The target was heat shock protein HslJ from Photobacterium.

Target sequence: MKKHLLTAMGTALLLSACAGTGGNTTADTSADLTQYEWELSKIDNQAVTIPSRGAVPTLGFENNTMAHGHSGCNRYFGSAELKDGQFRIEKMGMTMMACPDDAMKLERVMSDTLSQWSKAEVKGNTLTLSNNQHTLTFTATQPM

Starting minibinder sequence: SPEIERVLNQMDPEILEDIKKLFPGMEVLSAKLVEYGGKIYFVIIIRTKNGEILIVVPYSKKNQ

The predicted pose of the binder on its target:
Amino acid sequence: MKKHLLTAMGTALLLSACAGTGGNTTADTSADLTQYEWELSKIDNQAVTIPSRGAVPTLGFENNTMAHGHSGCNRYFGSAELKDGQFRIEKMGMTMMACPDDAMKLERVMSDTLSQWSKAEVKGNTLTLSNNQHTLTFTATQPM
Amino acid sequence: SPEIERVLNQMDPEILEDIKKLFPGMEVLSAKLVEYGGKIYFVIIIRTKNGEILIVVPYSKKNQ
Repeated sequence: MKKHLLTAMGTALLLSACAGTGGNTTADTSADLTQYEWELSKIDNQAVTIPSRGAVPTLGFENNTMAHGHSGCNRYFGSAELKDGQFRIEKMGMTMMACPDDAMKLERVMSDTLSQWSKAEVKGNTLTLSNNQHTLTFTATQPM
Repeated sequence: SPEIERVLNQMDPEILEDIKKLFPGMEVLSAKLVEYGGKIYFVIIIRTKNGEILIVVPYSKKNQ
């Protein structure tokens, strides 16, 4: 990838010249991650089933510092950290209600993944968060 | 209550704002710092239109 000298050219990307060497680094930028609301679509490459008494798990951001969303059962929130392509939510707070087993399982996968460092990759409208236990795939919703 | 306010003032204000956005019009009924497993947490009870909700937030040492 030929983006190593594009820090200054990045500021000049207003020209939208699509050089084959330096045009496109958008897949991994922190701005792409924090500018959208994300809905969970897959766990370990298998489509997520909406819990019977829950909601589609989501991940979103308030500015570049706060993450929040729905886990499938409870709502969560905390400090967003992005470092070297790795993401986690630090000091993750959650509501504490009980849900049916399918929603609680989904919540455990969501909260375990989000509270640990995971590799974050954005490709088009798809975000993946992966660690040694799970790969979560999210689809961007329209930012409004 | 002055005691609730004192506890909430130790919380990251952006986290408290997020809680307020998640539960518009909420009233804080209780806010305490609780030690469990060697770690300190905010344990907060709020009233919403749908009843009372328990919220747990890890404590930040920076606010001591």

All structures described here were modelled, and every effect on binding is a prediction drawn from them, not a measurement.

## Candidate 1: Phe23Tyr

In the Phe23Tyr variant, the predicted interaction with the target was about as strong as in the starting binder. Phe23, in a binder loop, had rested against target Thr95. Tyrosine kept the ring and added a hydroxyl, but the variant could not be placed reliably, so its contacts were unknown. The starting binder remained the working design.

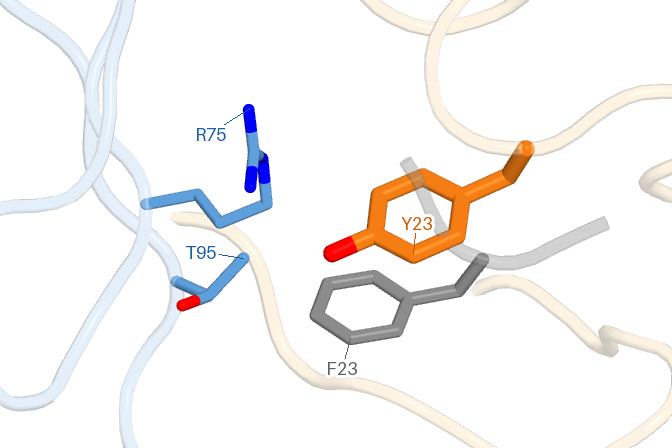
Phe23Tyr beside target Arg75 and Thr95, with the old side chain in gray, the new one in orange and target residues in blue. In every panel, a dashed line is a polar contact in that particular model; some don't hold up in repeat predictions, and the text doesn't count them.

## Candidate 2: Glu14Phe/Val56Ile

The computed affinity of Glu14Phe/Val56Ile seemed about the same as that of the working design. Glu14, in the binder's second helix, had leaned on target Met66. Val56, in its third strand, had made a backbone hydrogen bond with target Met94 and touched Met96. Greasier side chains might suit such methionines, but the model was too uncertain to show this, and neither substitution was kept.

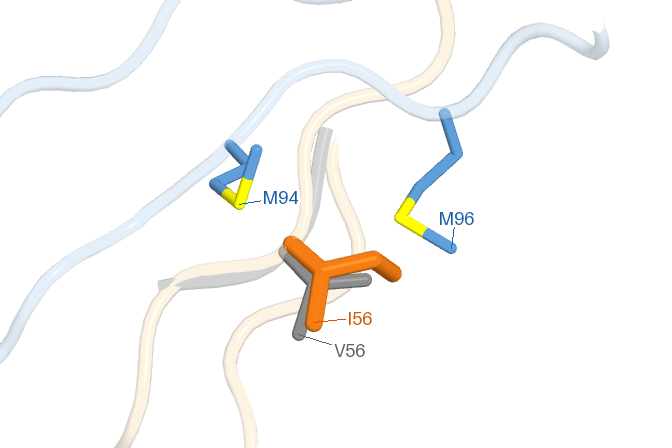
Val56Ile with target Met94 and Met96.

## Candidate 3: Ile55Phe

The predicted effect of Ile55Phe on binding was negative. Ile55, in the third strand, had lain against target Phe77 and Thr95. No dependable pose emerged with phenylalanine, so the cause was unclear, though a rigid ring may have been too bulky there. Isoleucine stayed.

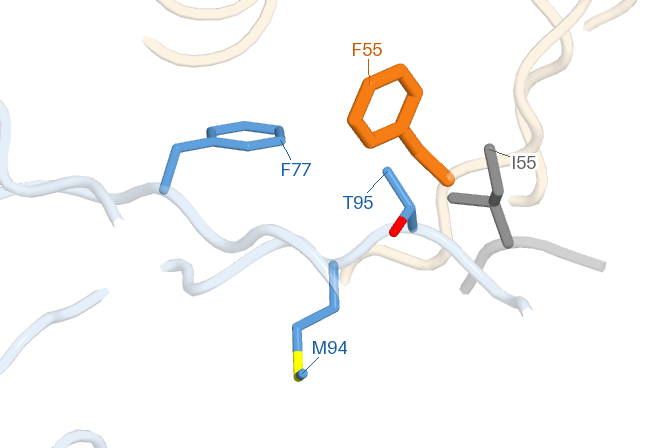
Ile55Phe among target Phe77, Met94 and Thr95.

## Candidate 4: Ile55Leu

In silico, Ile55Leu raised affinity for the target. Leucine kept the contact with target Thr95 but lost the one with Phe77, so the contacts did not account for the gain. It has the same volume as isoleucine but branches farther from the backbone, a shape that perhaps fitted more easily. This variant became the working design.

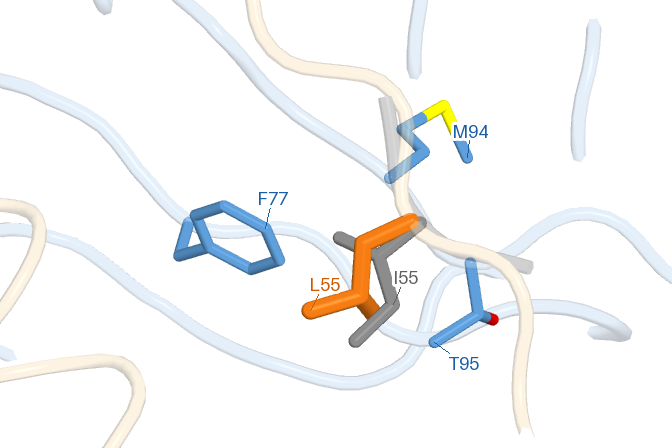
Ile55Leu with target Phe77, Met94 and Thr95.

## Candidate 5: Asp18Asn

In the Asp18Asn variant, the modelled interaction with the target was essentially preserved. Asp18, in the second helix, had touched target Met66 and hydrogen-bonded to His68, while lying near the like charge of Glu62. Asparagine removed that repulsion but also lost the hydrogen bond, keeping only the Met66 contact. The two effects may have cancelled, and the substitution was not adopted.

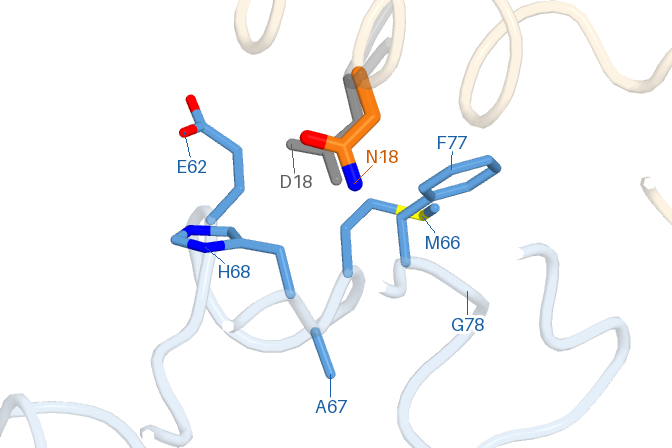
Asp18Asn near target Glu62, Met66, His68 and Phe77.

## Candidate 6: Ile19Leu

Compared with the working design, Ile19Leu appeared to have lower predicted affinity. Both side chains reached from the second helix to target Phe77, so no lost contact explained the decline. Isoleucine's branching may have matched the ring, or the binder's own core, more closely, and it was retained.

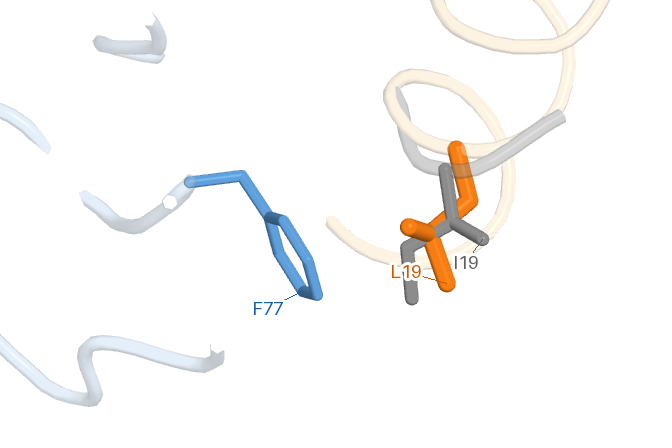
Ile19Leu against target Phe77.

## Candidate 7: Leu54Tyr/Val56Tyr

The computed effect of Leu54Tyr/Val56Tyr on binding was unfavorable. These third-strand positions kept their backbone hydrogen bonds, to target Met96 and Met94 respectively, and both still touched Met96. Tyr56 also packed against Met94, and binder Ile15 reached target Gly78. Added contact therefore did not guarantee a better fit, and neither tyrosine could be blamed alone. The pair was discarded.

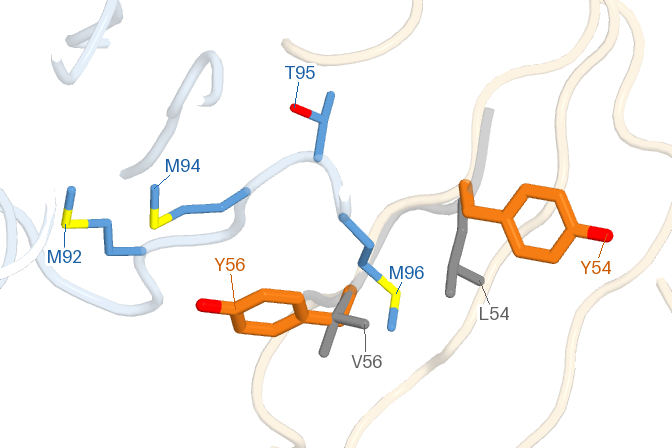
Leu54Tyr/Val56Tyr alongside target Met92, Met94, Thr95 and Met96.

## Candidate 8: Lys62Asp

In the calculations, Lys62Asp did not appreciably alter affinity. Lys62, in a loop near the binder's C-terminus, had no persistent partner on the target, and aspartate only grazed target Glu90. The charge reversal probably lay too far out on the periphery to matter, and it was not carried forward.

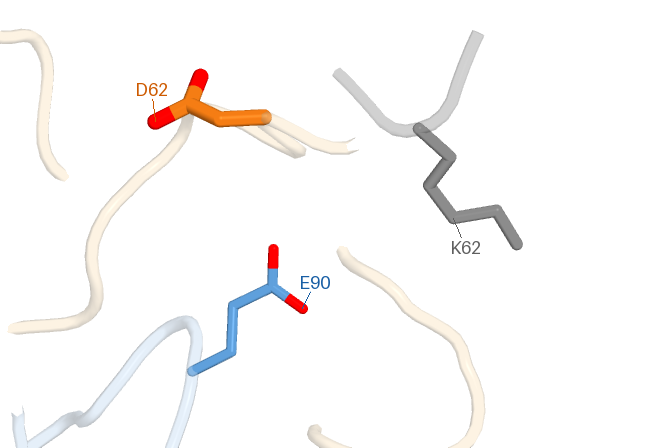
Lys62Asp near target Glu90, with the old binder laid onto the new pose.

## Candidate 9: Lys62Glu

With Lys62Glu, the predicted interaction with the target was again largely unchanged. Glutamate, like the lysine it replaced, formed no lasting contact. Together with the aspartate result, this suggested that the target was indifferent to the charge at this position. Lysine remained.

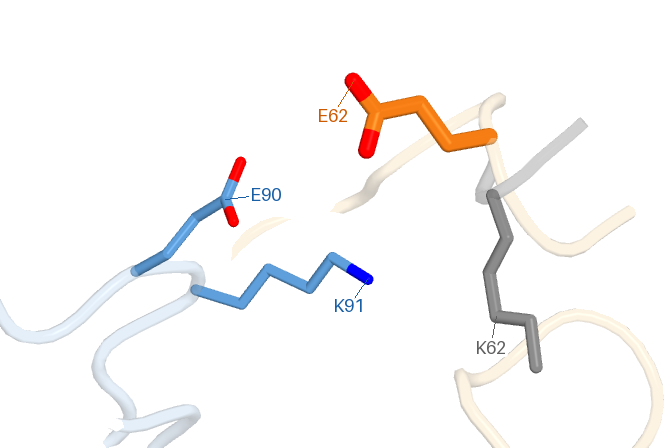
Lys62Glu with target Glu90 and Lys91.

## Candidate 10: Asp12Asn/Phe23Leu

The modelled affinity of Asp12Asn/Phe23Leu was far below that of the working design. Asp12, in a binder loop, had formed a salt bridge with target Lys91, while Phe23 had brushed target Arg75 and Thr95. The variant lacked both the charge needed for that bridge and the aromatic ring, and it gave no trustworthy pose. Either loss could have been responsible, and both substitutions were dropped.

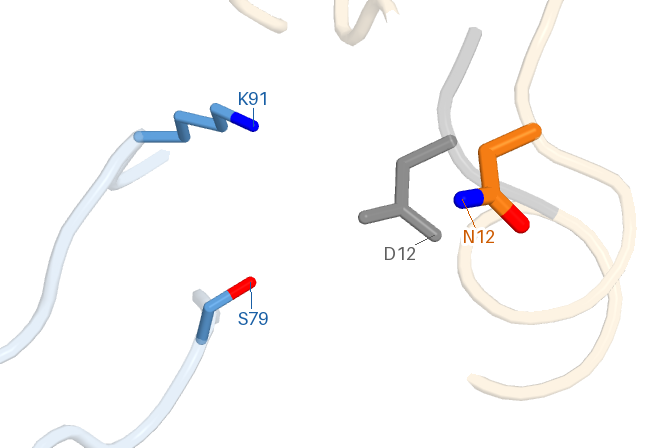
Asp12Asn near target Ser79 and Lys91.

## Candidate 11: Tyr59Lys

Tyr59Lys had a negative effect on predicted binding. Neither side chain engaged the target consistently from this loop, so the interface offered no direct explanation. Tyrosine may have helped to support the binder just beyond its third strand, and it stayed in place.

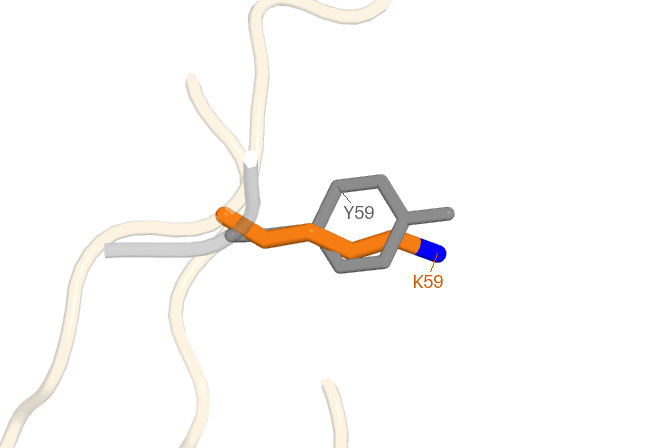
Tyr59Lys, with no target residue close enough to be drawn.

## Candidate 12: Val56Gln/Ser60Gln

In silico, Val56Gln/Ser60Gln lowered affinity for the target. Gln56 preserved valine's backbone hydrogen bond with target Met94 and its packing against Met96. In the following loop, Gln60 touched target Lys91 as serine had. The unchanged contacts left the loss unexplained, although glutamine is more polar than valine and less inclined to form a strand. Neither substitution was retained.

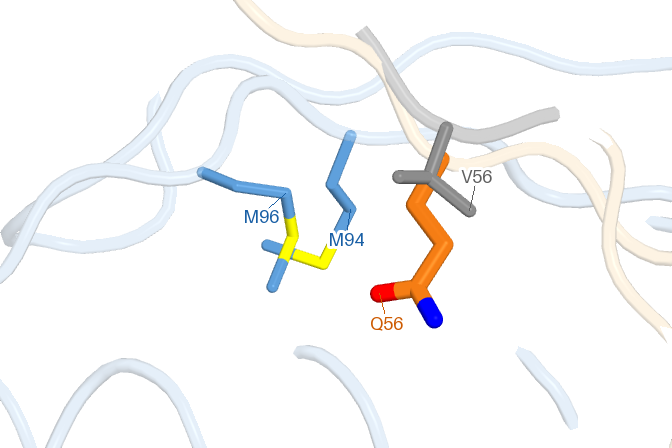
Val56Gln beside target Met94 and Met96.

## Candidate 13: Asp12Tyr/Leu22Trp

In the Asp12Tyr/Leu22Trp variant, the computed interaction with the target was greatly weakened. Asp12 had paired with target Lys91, and Leu22, in the second helix, had nestled against target His68, Arg75 and Phe77. The new complex could not be modelled with confidence. Loss of the salt bridge, crowding by tryptophan or both might have been the cause, and the working design was left as it was.

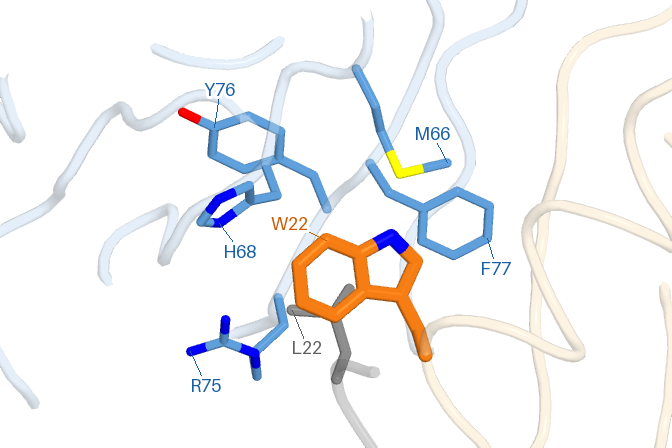
Leu22Trp among target Met66, His68, Arg75, Tyr76 and Phe77.

## Candidate 14: Ile15Met/Ile53Glu

The predicted affinity of Ile15Met/Ile53Glu exceeded that of the working design. In the second helix, Met15 kept isoleucine's contacts with target Met66 and Phe77 and exchanged Lys91 for Gly78. In the third strand, Glu53 only skimmed target Thr95, where isoleucine had packed. Binder Glu14 also gained a hydrogen bond to target Thr65, and Phe23 settled against Arg75.

Flexible methionine may have let the helix sit more snugly, but the contributions of the two substitutions could not be separated. Both entered the working design.

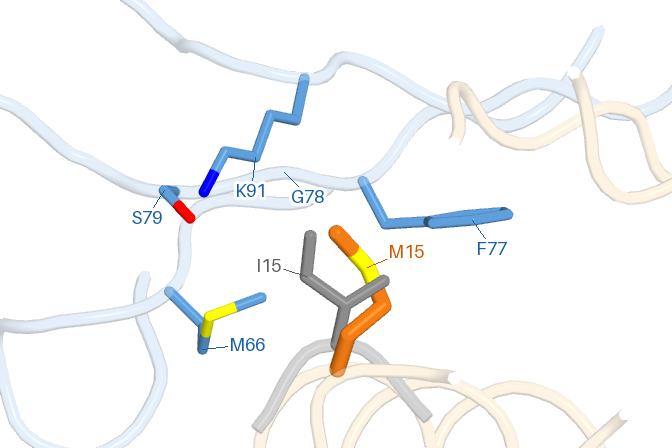
Ile15Met with target Met66, Phe77, Gly78 and Lys91.

## Candidate 15: Asp18Trp/Pro58Leu

The modelled effect of Asp18Trp/Pro58Leu on binding was strongly negative. Trp18 removed the like-charge pairing with target Glu62 and packed against it and Met66. Leu58, in the third strand, left proline's partners, target Lys91 and Met92, for Phe77 and Gly93.

The backbone hydrogen bond and packing with target Met96 passed from binder Leu54 to Leu55, suggesting that the strand had slipped out of register. Binder Met15 gained target Lys91, while Phe23 lost Arg75. Proline may have held the strand in alignment, but tryptophan's bulk could also have disturbed the fit. The pair was set aside.

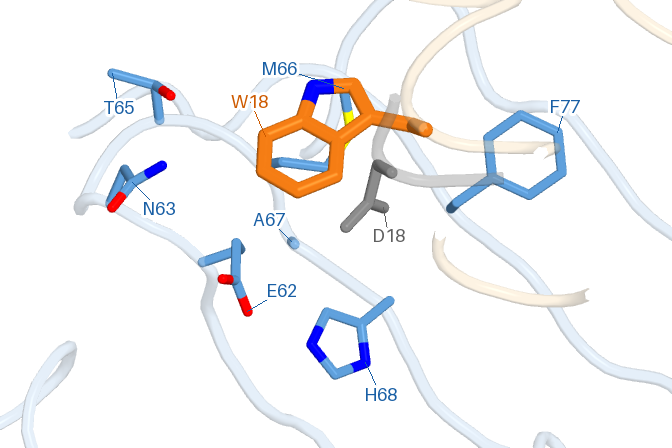
Asp18Trp near target Glu62, Met66, His68 and Phe77.

## Candidate 16: Arg47Glu/Leu55Ile

According to the models, Arg47Glu/Leu55Ile reduced affinity. Position 47, in the binder's second strand, made no sustained target contact with either charge. The restored Ile55 touched target Phe77 instead of Thr95, and binder Glu14 lost its hold on target Thr65 and Met66. The result agreed with the earlier preference for Leu55, though Arg47Glu might have contributed. Neither substitution was kept.

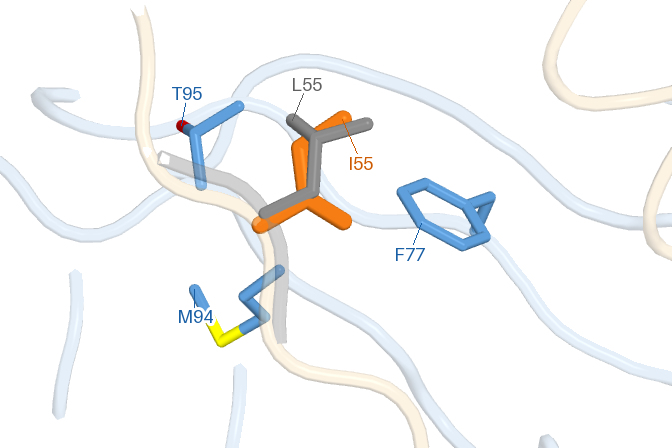
Leu55Ile with target Phe77, Met94 and Thr95.

## Candidate 17: Phe23Leu

In the Phe23Leu variant, the predicted interaction with the target was much weaker. Phenylalanine had packed against target Arg75 and Thr95, whereas leucine made only glancing contact with Arg75. Binder Leu22 gained target Met66, but Glu14 and Met15 both lost it, and Glu14's hydrogen bond to Thr65 disappeared.

A flat ring, well suited to lying against arginine, seemed to help position the neighboring helix. Phe23Leu might thus have been enough to explain the decline in candidate 10. Phenylalanine was retained.

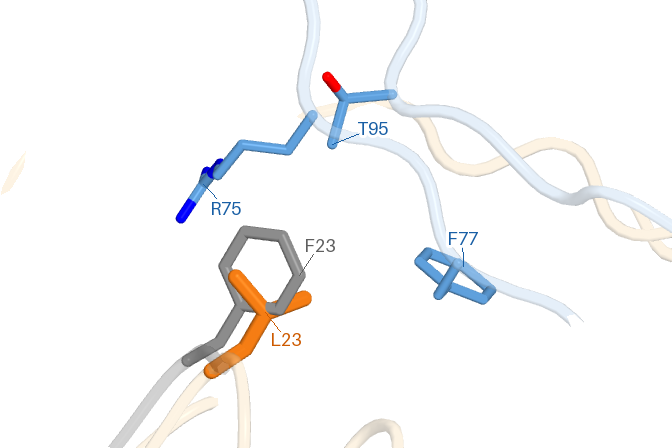
Phe23Leu beside target Arg75, Phe77 and Thr95.

## Candidate 18: Leu22Met

The computed affinity of Leu22Met appeared to match that of the working design. Methionine preserved leucine's packing against target His68 and Phe77 and its backbone hydrogen bond to Arg75. It added packing against Arg75, and binder Asp18 came to touch His68. The site apparently accepted either medium-sized hydrophobic residue, and leucine stayed.

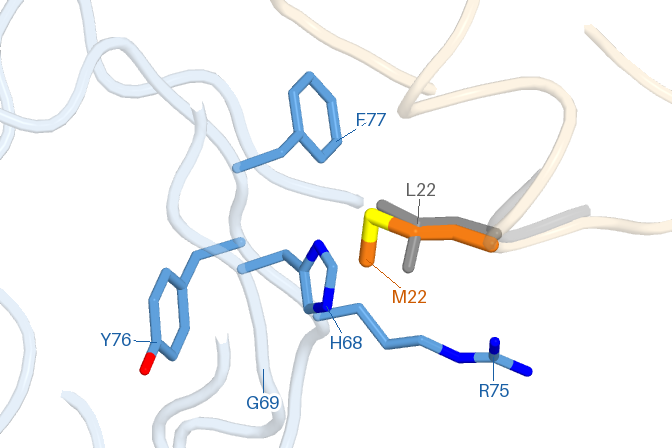
Leu22Met among target His68, Arg75 and Phe77.

## Candidate 19: Asp18Leu

The predicted effect of Asp18Leu on binding was strongly positive. Aspartate had touched target Met66 while holding its negative charge near Glu62. Leucine removed that charge and packed against target Glu62, Met66, His68 and Phe77. Because neutral asparagine had brought no gain in an earlier working design, the benefit probably depended on covering this largely nonpolar patch as well as relieving repulsion. The substitution was adopted.

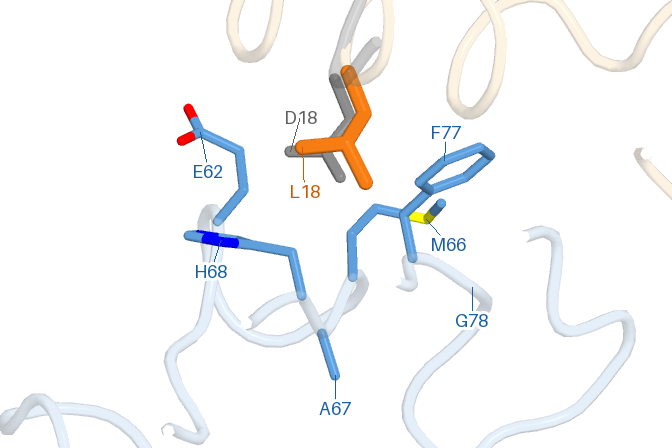
Asp18Leu against target Glu62, Met66, His68 and Phe77.

## What the predictions favored

Candidate 19 was the best design overall. It carried Ile15Met/Asp18Leu/Ile53Glu/Ile55Leu, had a confidently modelled interface and was predicted to bind far better than the starting binder.

Final sequence: SPEIERVLNQMDPEMLELIKKLFPGMEVLSAKLVEYGGKIYFVIIIRTKNGEELLVVPYSKKNQ

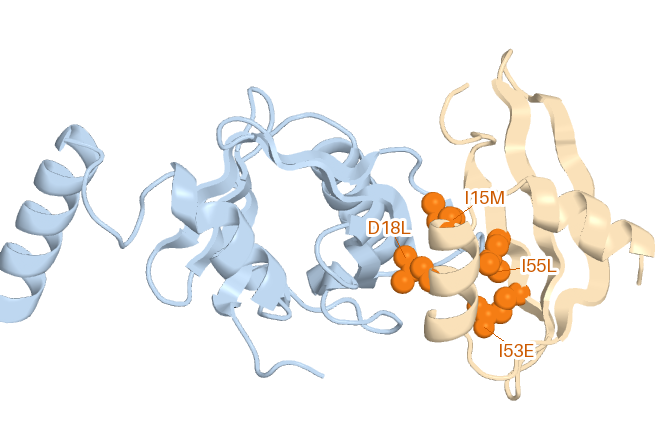
The final complex, with the target in pale blue, the binder in pale orange and side chains that differ from the start as orange spheres.

The predictions favored a hydrophobic helix face over target Met66, His68 and Phe77. Binder Met15, Leu18, Ile19 and Leu22 supplied it, with methionine equally acceptable at position 22. At its rim, binder Glu14 hydrogen-bonded to target Thr65, and Lys21 formed a salt bridge with target Glu62. Just past the helix, the models preferred an aromatic residue at position 23, against target Arg75 and Thr95.

They also favored a strand held in register by backbone hydrogen bonds from binder Leu54 and Val56 to target Met96 and Met94. Leu55 and Val57 packed against target Phe77, with Leu55 also covering Thr95, while Pro58 lay against target Lys91 and Met92.

The models argued against aspartate or asparagine in place of Leu18, leucine at 19 or 23, phenylalanine at 55 and lysine at 59. Paired substitutions gave less certain warnings against tryptophan at 18 or 22, tyrosines at 54 and 56, glutamines at 56 and 60, and replacing Asp12 or Pro58. Overall, the predictions favored medium-sized nonpolar side chains fitted around target Phe77 over added bulk.